Substitutions in an antibody Fv directed at YafQ

The target was the bacterial mRNA interferase YafQ: MQKISISIWMLHVVELLANDKSLEPRHRDHPLTGDWKDHRDCHIKPDLVLIYRKPDAGRLQLVRLGSHSELRW

The starting Fv, with heavy (H:) and light (L:) chains each numbered sequentially, was: VH: QITLKESGPTLVKPTQTLTLTCTVSGFSLASNDVNWIRQPPGKALEWLGVIFASGLINYNAAFMSRLTITKDNSKNQVVLTMNNMDPVDTATYYCARNVYEGGAVRMDYWGQGTLVTVSS VL: DIQMTQSPSSLSASVGDRVTITCKASQDVLSDLAWYQQKPGKAPKLLIYDASTRFTGVPDRFSGSGYGTDFTFTISSLQPEDIATYFCQQLDLTPLTFGQGTKLEIK

The predicted pose of the binder on its target:
């Protein structure tokens, strides 16, 4: 298993989400609509966006990670 | 008052397993992350890994095959275990906490460190 | 891994001098950059985090600036007690990495 580099902020946010903790307002956590129904968007950093799901308590699915341009926002 | 203190053996033989304990005071391991860092004599600091408040761990890939970090929140202890020690692993070992606050991350408090010598 | 390169590796200055140390990251680390002071036989002490924010209790003569890859640490008026080695650290991407240090001496 080879690891490249992981944002320390990514690890921090994922830790909070995996333990069902609230994110600070700066992460702008919010639900998505349309094709992304049942998904949420949060900002790891100003231009690093995590798309995730929580299908039930205690489960976290990391769906996509990227900048706004990489995600075509 | 926030303190961290590393304890354990100061001399180990090659191939032996090193076990170090970081004992913390003035903050909760249930709410704070702790890192292990080492410094070989005369060289730069090397980050070994972090154990998060939740118990999740991220290791430096260079060490992960022989490194284990665990903790016991009720004892205020974080434990580093490193297998198959070699003389190149001679270093001062530190524990230090992370804080995420106001959009910034910092390693604000460090233990005093403990020198571990690996020698026949 | 992100390499942190400090300049100079050592320097000698007089009490009251302005001292400048630079740190270059091999890739963008935004403002997730800290500066430490380490005296012989002691643990590093945090001076600056988030590139330019002074940690609690750190004297005003210590400051930092920069963003991205190029960072500067300044002591505005060197004091005798500032003899130490100074390190930068990036806290953006794992593994977290440190500069090799700048040894500061007073002549």
């Amino acid at each position: 298993m080879q690891k490249i580099s992981i944002s320390i902020w990514m690890l921090h946010v994922v830790e909070l989400l995996a333990n069902d903790k609230s994110l600070e307002p700066r992460h702008r956590d919010h639900p998505l609509t349309g094709d992304w129904k049942d998904h949420r968007d949060c900002h790891i950093k100003p231009d690093l966006v995590l798309i995730y799901r929580k299908p039930d308590a205690g489960r976290l699915q990391l769906v996509r990670l990227g900048s706004h341009s990489e995600l075509r926002w | 008052q926030i303190t961290l203190k590393e304890s354990g053996p100061t001399l180990v033989k090659p191939t032996q397993t090193l076990t170090l304990t970081c004992t913390v005071s003035g903050f909760s391991l249930a709410s704070n992350d702790v890192n292990w860092i080492r410094q070989p004599p005369g060289k730069a600091l090397e980050w070994l890994g972090v154990i998060f408040a939740s118990g999740l761990i991220n290791y430096n890939a260079a060490f992960m095959s022989r490194l284990t970090i665990t903790k016991d929140n009720s004892k205020n202890q974080v434990v580093l275990t490193m297998n198959n020690m070699d003389p190149v692993d001679t270093a001062t070992y530190y524990c230090a906490r992370n804080v995420y606050e106001g959009g910034a991350v910092r390693m604000d408090y460090w233990g005093q460190g403990t020198l571990v010598t690996v020698s026949s | 891994d992100i390499q942190m390169t400090q300049s100079p590796s050592s320097l000698s200055a007089s009490v009251g001098d302005r001292v400048t140390i630079t740190c270059k990251a091999s890739q963008d680390v935004l403002s997730d950059l800290a500066w430490y002071q380490q005296k012989p036989g002691k643990a590093p002490k945090l001076l600056i985090y988030d590139a330019s924010t002074r940690f609690t209790g750190v004297p005003d003569r210590f400051s930092g600036s920069g963003y991205g890859t190029d960072f500067t640490f300044t002591i505005s008026s060197l004091q005798p007690e500032d003899i130490a080695t100074y390190f930068c650290q990036q806290l953006d991407l794992t593994p977290l990495t440190f500069g090799q240090g700048t040894k500061l001496e007073i002549k």

All structures and outcomes came from computational prediction, and none was measured in an assay.

Round 1 introduced H:Ser54Leu, replacing a CDR-H2 serine that lay against target Glu15 and hydrogen-bonded to it. The predicted verdict was strongly beneficial, and the variant became the baseline. Leucine kept a backbone hydrogen bond to Glu15 and also reached target Leu16, Asn19 and Lys21, while nearby H:Phe52, H:Gly55 and H:Leu56 gained contacts. Wider coverage of the end of the target helix probably outweighed the lost serine hydrogen bond.

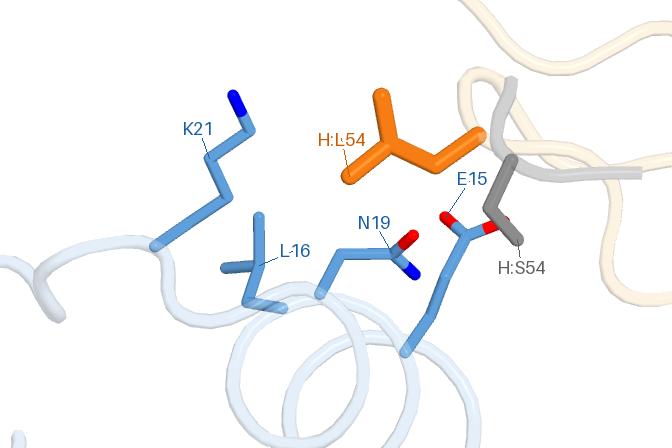
H:Ser54Leu is shown with the old side chain in gray, the new one in orange, and target Glu15, Leu16, Asn19 and Lys21 in blue. In every panel, a dashed line is a polar contact in that particular model; the description keeps to bonds found in a majority of the models.

In round 2, L:Thr94Val replaced a CDR-L3 threonine hydrogen-bonded to target Ser5 and Ile6. The change was modelled as affinity-neutral and was not kept. Valine retained only the backbone-to-backbone bond with Ile6 but rested against target Ile6, Ile8 and Leu11, suggesting an even trade of polar for nonpolar contact.

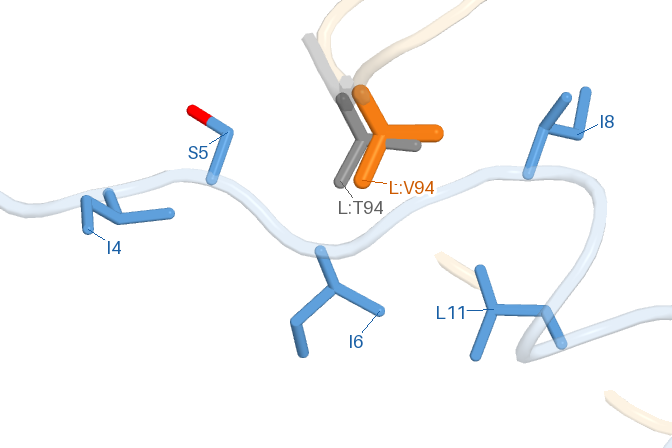
L:Thr94Val is shown with target Ser5, Ile6, Ile8 and Leu11.

Round 3 tested H:Leu56Phe/H:Val105Lys. The leucine had touched target Leu11 and Glu15, and the valine target Trp9. In predicted binding, the advantage went to the baseline. Phenylalanine exchanged Leu11 for Val14, lysine stayed against Trp9, and the salt bridge from L:Asp32 to target Lys45 disappeared, although H:Gly103 gained a hydrogen bond to target Arg26. Either uncovering Leu11 or placing a charge at a nonpolar contact could have been responsible.

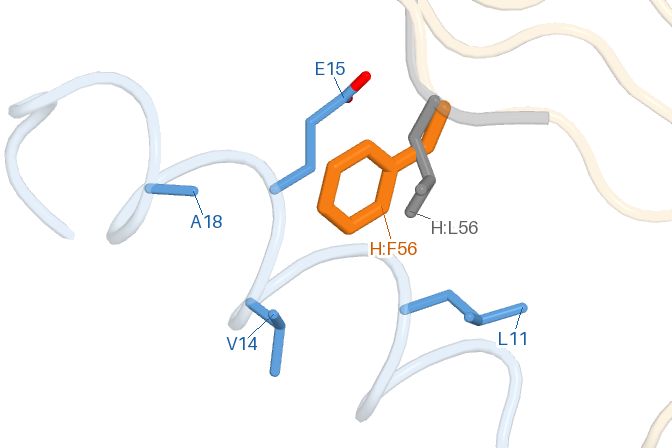
H:Leu56Phe is shown with target Leu11, Val14, Glu15 and Ala18.

Round 4 made H:Gly103Glu in CDR-H3, where glycine only grazed target Trp9 and Arg26. The computed interaction lost strength against the baseline. Glutamate met target Pro46 without forming a salt bridge to Arg26, which instead bonded to the H:Gly102 backbone. The contacts did not explain the loss, though an unpaired carboxylate may have been costly.

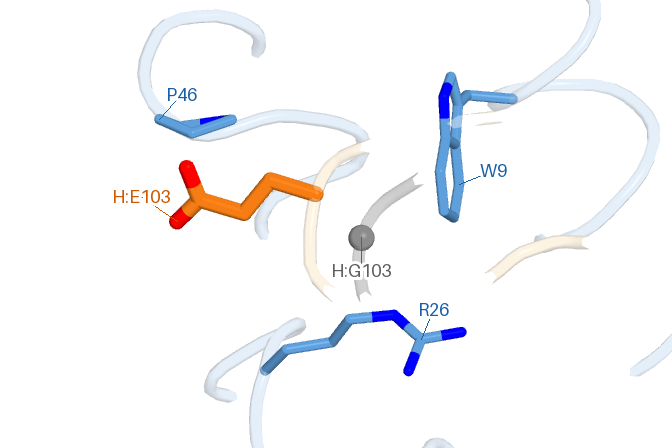
H:Gly103Glu is shown with target Trp9, Arg26 and Pro46.

In round 5, H:Gly103Lys/L:Thr94Phe changed the same glycine and the threonine bonded to target Ser5 and Ile6. Predicted affinity roughly equalled that of the baseline, which was retained. Lysine made little contact, while phenylalanine kept the backbone pairing with Ile6 and spread over target Ile6, Ser7, Ile8 and Leu11. Backbone hydrogen bonds to target Arg26 and Ser7 appeared elsewhere and the L:Asp32 salt bridge was lost, so gains and losses may have cancelled.

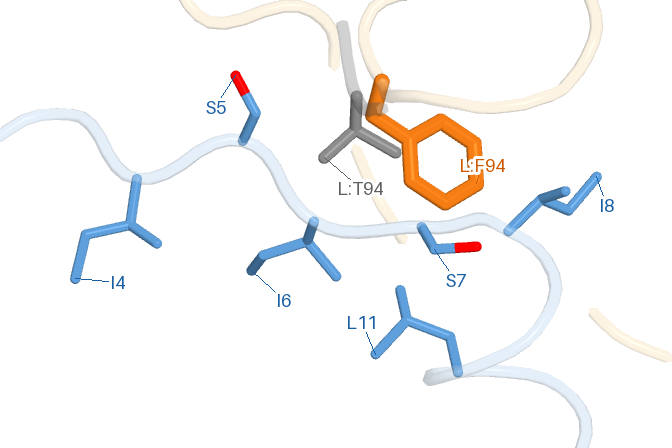
L:Thr94Phe is shown with target Ser5, Ile6, Ser7, Ile8 and Leu11.

Round 6 examined H:Leu56Asn, replacing the leucine that lay across target Leu11 and Glu15. The computed verdict was strongly detrimental. Asparagine preserved the Glu15 contacts but no longer reached Leu11. Phenylalanine had lost the same contact, which suggested that nonpolar cover of Leu11 mattered at this position.

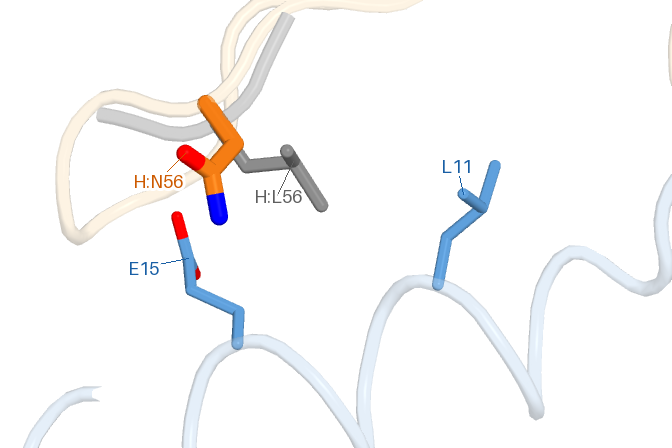
H:Leu56Asn is shown with target Leu11 and Glu15.

Round 7 tested H:Leu54Asn/L:Leu30Gln. The heavy-chain leucine had contacted target Glu15, Leu16, Asn19 and Lys21, and the light-chain leucine target Lys45. The pair was predicted to be sharply affinity-reducing. The variant could not be placed reliably on the target, so its contacts were unknown. Loss of nonpolar packing at H:54 would agree with round 1, but the two substitutions were not separated.

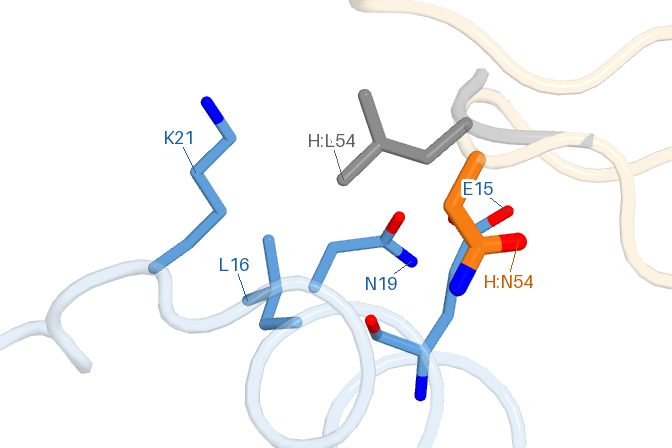
H:Leu54Asn is shown superimposed on the baseline pose, with target Glu15, Leu16, Asn19 and Lys21.

In round 8, H:Tyr100Phe removed the hydroxyl from a CDR-H3 ring resting on target Trp9 and His12. The predicted binding advantage went to the variant, which became the baseline. Phenylalanine held both contacts and added target Ile8, although H:Leu54 lost touch with target Leu16 and the L:Asp32 salt bridge opened. A fully nonpolar ring probably suited this largely hydrophobic helix face better.

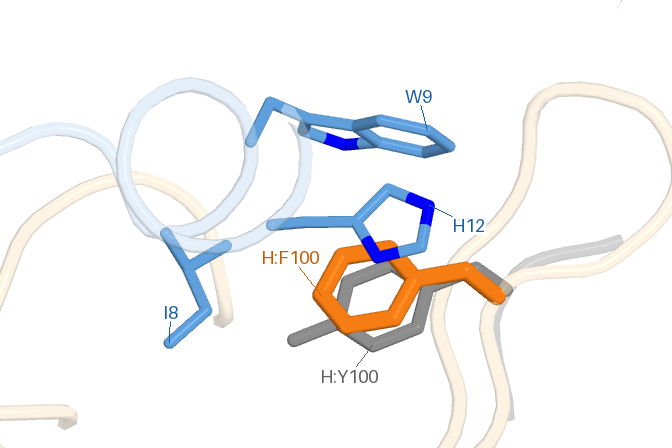
H:Tyr100Phe is shown with target Ile8, Trp9 and His12.

Round 9 introduced H:Asn98Leu/L:Leu30Glu. The CDR-H3 asparagine had no consistent target contact, and the CDR-L1 leucine lay against target Lys45. The modelled interaction gained strength over the baseline, and both substitutions were carried forward. H:Leu98 and L:Leu96 now touched target Ile8, while H:Phe52 ceased to. L:Glu30 formed a salt bridge with Lys45, and the one from L:Asp32 returned. Better burial of the isoleucine and better charge pairing with the lysine were both plausible causes, and neither could be credited alone.

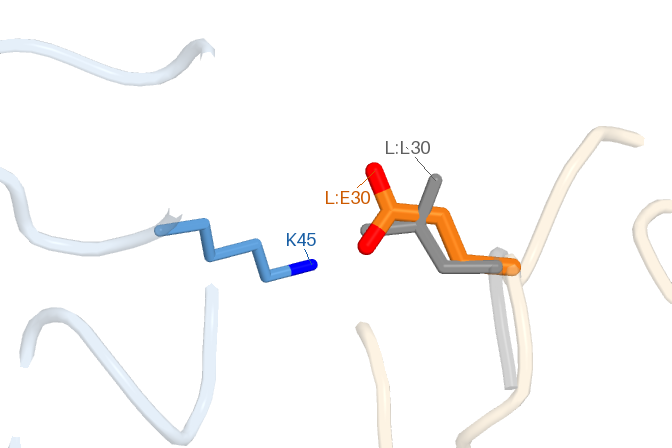
L:Leu30Glu is shown with target Lys45.

Round 10 made H:Ala53Val at a CDR-H2 alanine in marginal contact with target Glu15. Expected affinity trailed that of the baseline. Valine engaged Glu15 no more closely, so the contacts offered no explanation. Its branched side chain may have fitted the loop less well.

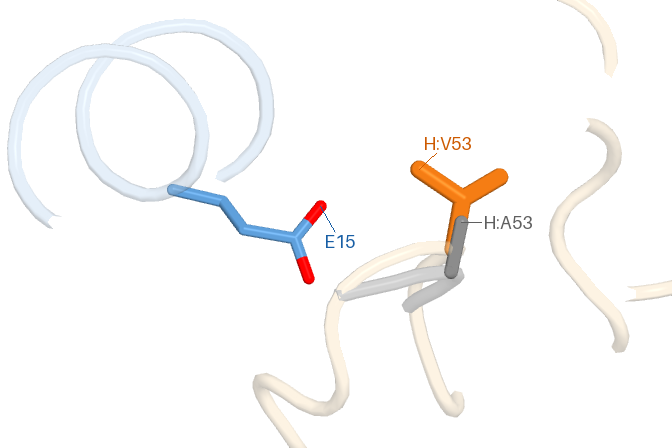
H:Ala53Val is shown with target Glu15.

In round 11, L:Asp32Tyr replaced the CDR-L1 aspartate salt-bridged to target Lys45. The predicted effect was inconsequential, and the baseline stood. Tyrosine lay against target Trp9 and Lys45, while H:Val105 lost its contact with Trp9. The new aromatic packing apparently made up for what was given away.

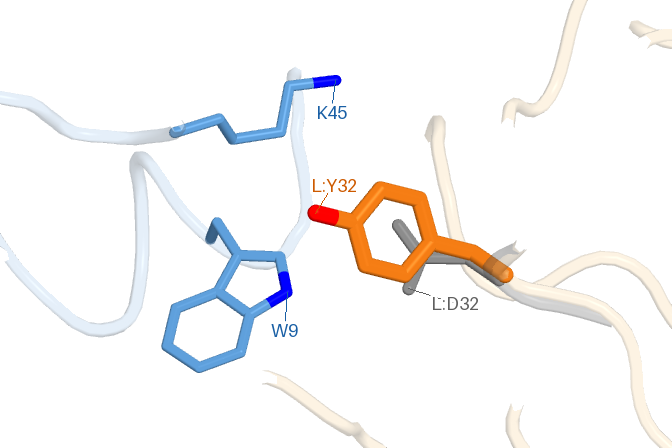
L:Asp32Tyr is shown with target Trp9 and Lys45.

Round 12 tested H:Leu98Phe/L:Asp32Tyr, changing the leucine on target Ile8 along with the aspartate paired with target Lys45. The combination was computed to be affinity-neutral and was not adopted. Phenylalanine still touched Ile8, and tyrosine behaved as it had alone. The larger side chain at H:98 thus seemed tolerated but found no additional partner.

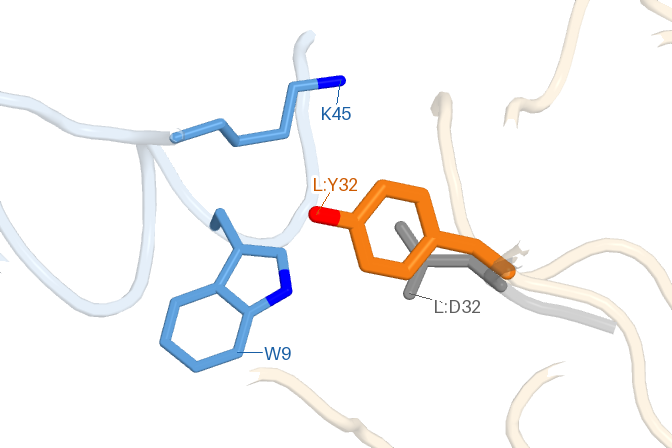
L:Asp32Tyr is shown in the double variant with target Trp9 and Lys45.

Round 13 examined H:Val105Tyr/L:Thr94Tyr, replacing the valine on target Trp9 and the threonine bonded to target Ser5 and Ile6. Predicted binding favored the baseline by a wide margin. H:Tyr105 covered target Ile8, Trp9 and His12, while H:Phe100 gave up Ile8 and His12 for target Arg26, and L:Leu96 also lost Ile8. L:Tyr94 made the contacts seen for phenylalanine in round 5. Displacement of H:Phe100 by the ring at H:105 was a likely cause, although neither tyrosine was tested alone.

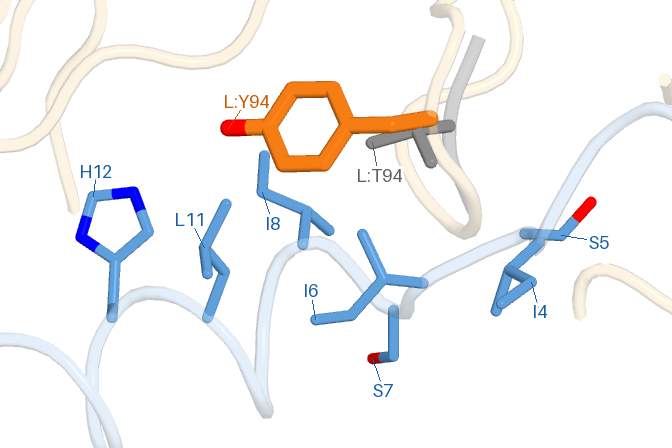
L:Thr94Tyr is shown with target Ser5, Ile6, Ser7, Ile8, Leu11 and His12.

In round 14, L:Glu30Ser/L:Asp32Tyr replaced both CDR-L1 carboxylates paired with target Lys45. The modelled interaction kept about the strength of the baseline, which remained in place. Serine made no lasting contact, and tyrosine again lay on Trp9 and Lys45 as H:Val105 lost Trp9. These salt bridges therefore appeared replaceable when tyrosine was present, perhaps because L:Asp92 still paired with the lysine.

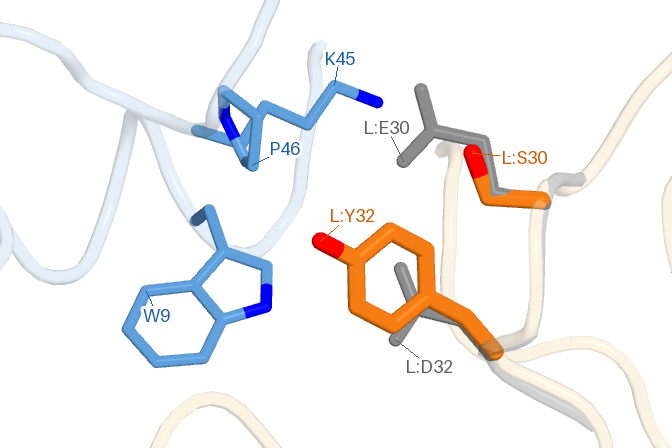
L:Glu30Ser/L:Asp32Tyr is shown with target Trp9, Lys45 and Pro46.

Round 15 introduced L:Thr94Met at the threonine hydrogen-bonded to target Ser5 and Ile6. Predicted affinity approximately matched that of the baseline, and the substitution was not kept. Methionine preserved the backbone pairing with Ile6 and reached target Ile8 and Leu11. Among other shifts, H:Val105 gained target Ile8, H:Phe52 lost target His12, and L:Asp32 traded its salt bridge for a hydrogen bond to target Trp9. As with valine, added packing seemed only to offset the losses.

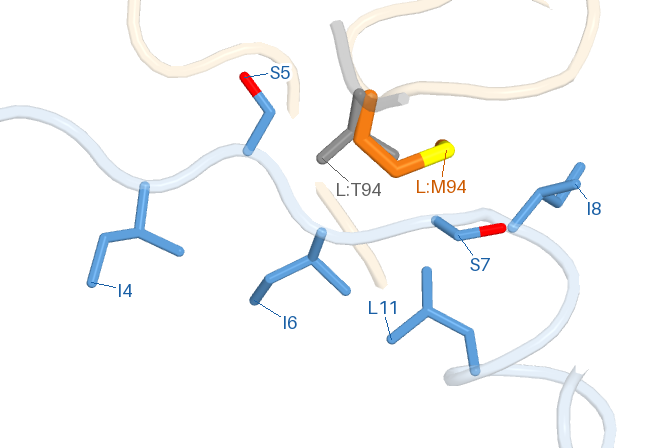
L:Thr94Met is shown with target Ser5, Ile6, Ile8 and Leu11.

The best design overall was the round 9 variant, H:Ser54Leu/H:Asn98Leu/H:Tyr100Phe/L:Leu30Glu. It ranked far above the starting Fv in predicted binding, and its interface was modelled with moderate confidence. Its sequence was: VH: QITLKESGPTLVKPTQTLTLTCTVSGFSLASNDVNWIRQPPGKALEWLGVIFALGLINYNAAFMSRLTITKDNSKNQVVLTMNNMDPVDTATYYCARLVFEGGAVRMDYWGQGTLVTVSS VL: DIQMTQSPSSLSASVGDRVTITCKASQDVESDLAWYQQKPGKAPKLLIYDASTRFTGVPDRFSGSGYGTDFTFTISSLQPEDIATYFCQQLDLTPLTFGQGTKLEIK

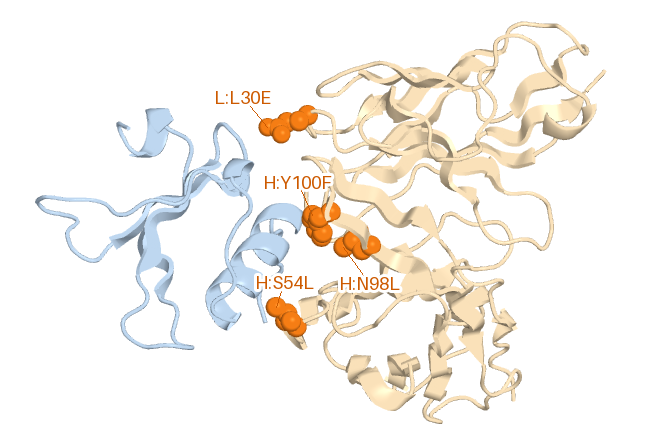
The final complex is shown with the target in pale blue, the Fv in pale orange and the side chains that differ from the start as orange spheres.

Taken together, the predictions favored nonpolar cover along the target helix from Ile8 to Asn19. The clearest preferences were leucine at H:54 near the helix end, leucine at H:56 across Leu11 and Glu15, and phenylalanine at H:100 over Ile8, Trp9 and His12, with the CDR-H2 backbone hydrogen-bonding to Glu15. Leucine at H:98 on target Ile8 and glutamate at L:30 beside target Lys45 were favored as a pair, although tyrosine at L:32 could stand in for the CDR-L1 salt bridges. L:94 accepted threonine, valine or methionine, each keeping the backbone pairing with target Ile6. The predictions argued against asparagine at H:56, valine at H:53 and glutamate at H:103. On the less certain evidence of paired substitutions, they also discouraged asparagine at H:54, phenylalanine at H:56, and lysine or tyrosine in place of the compact valine at H:105.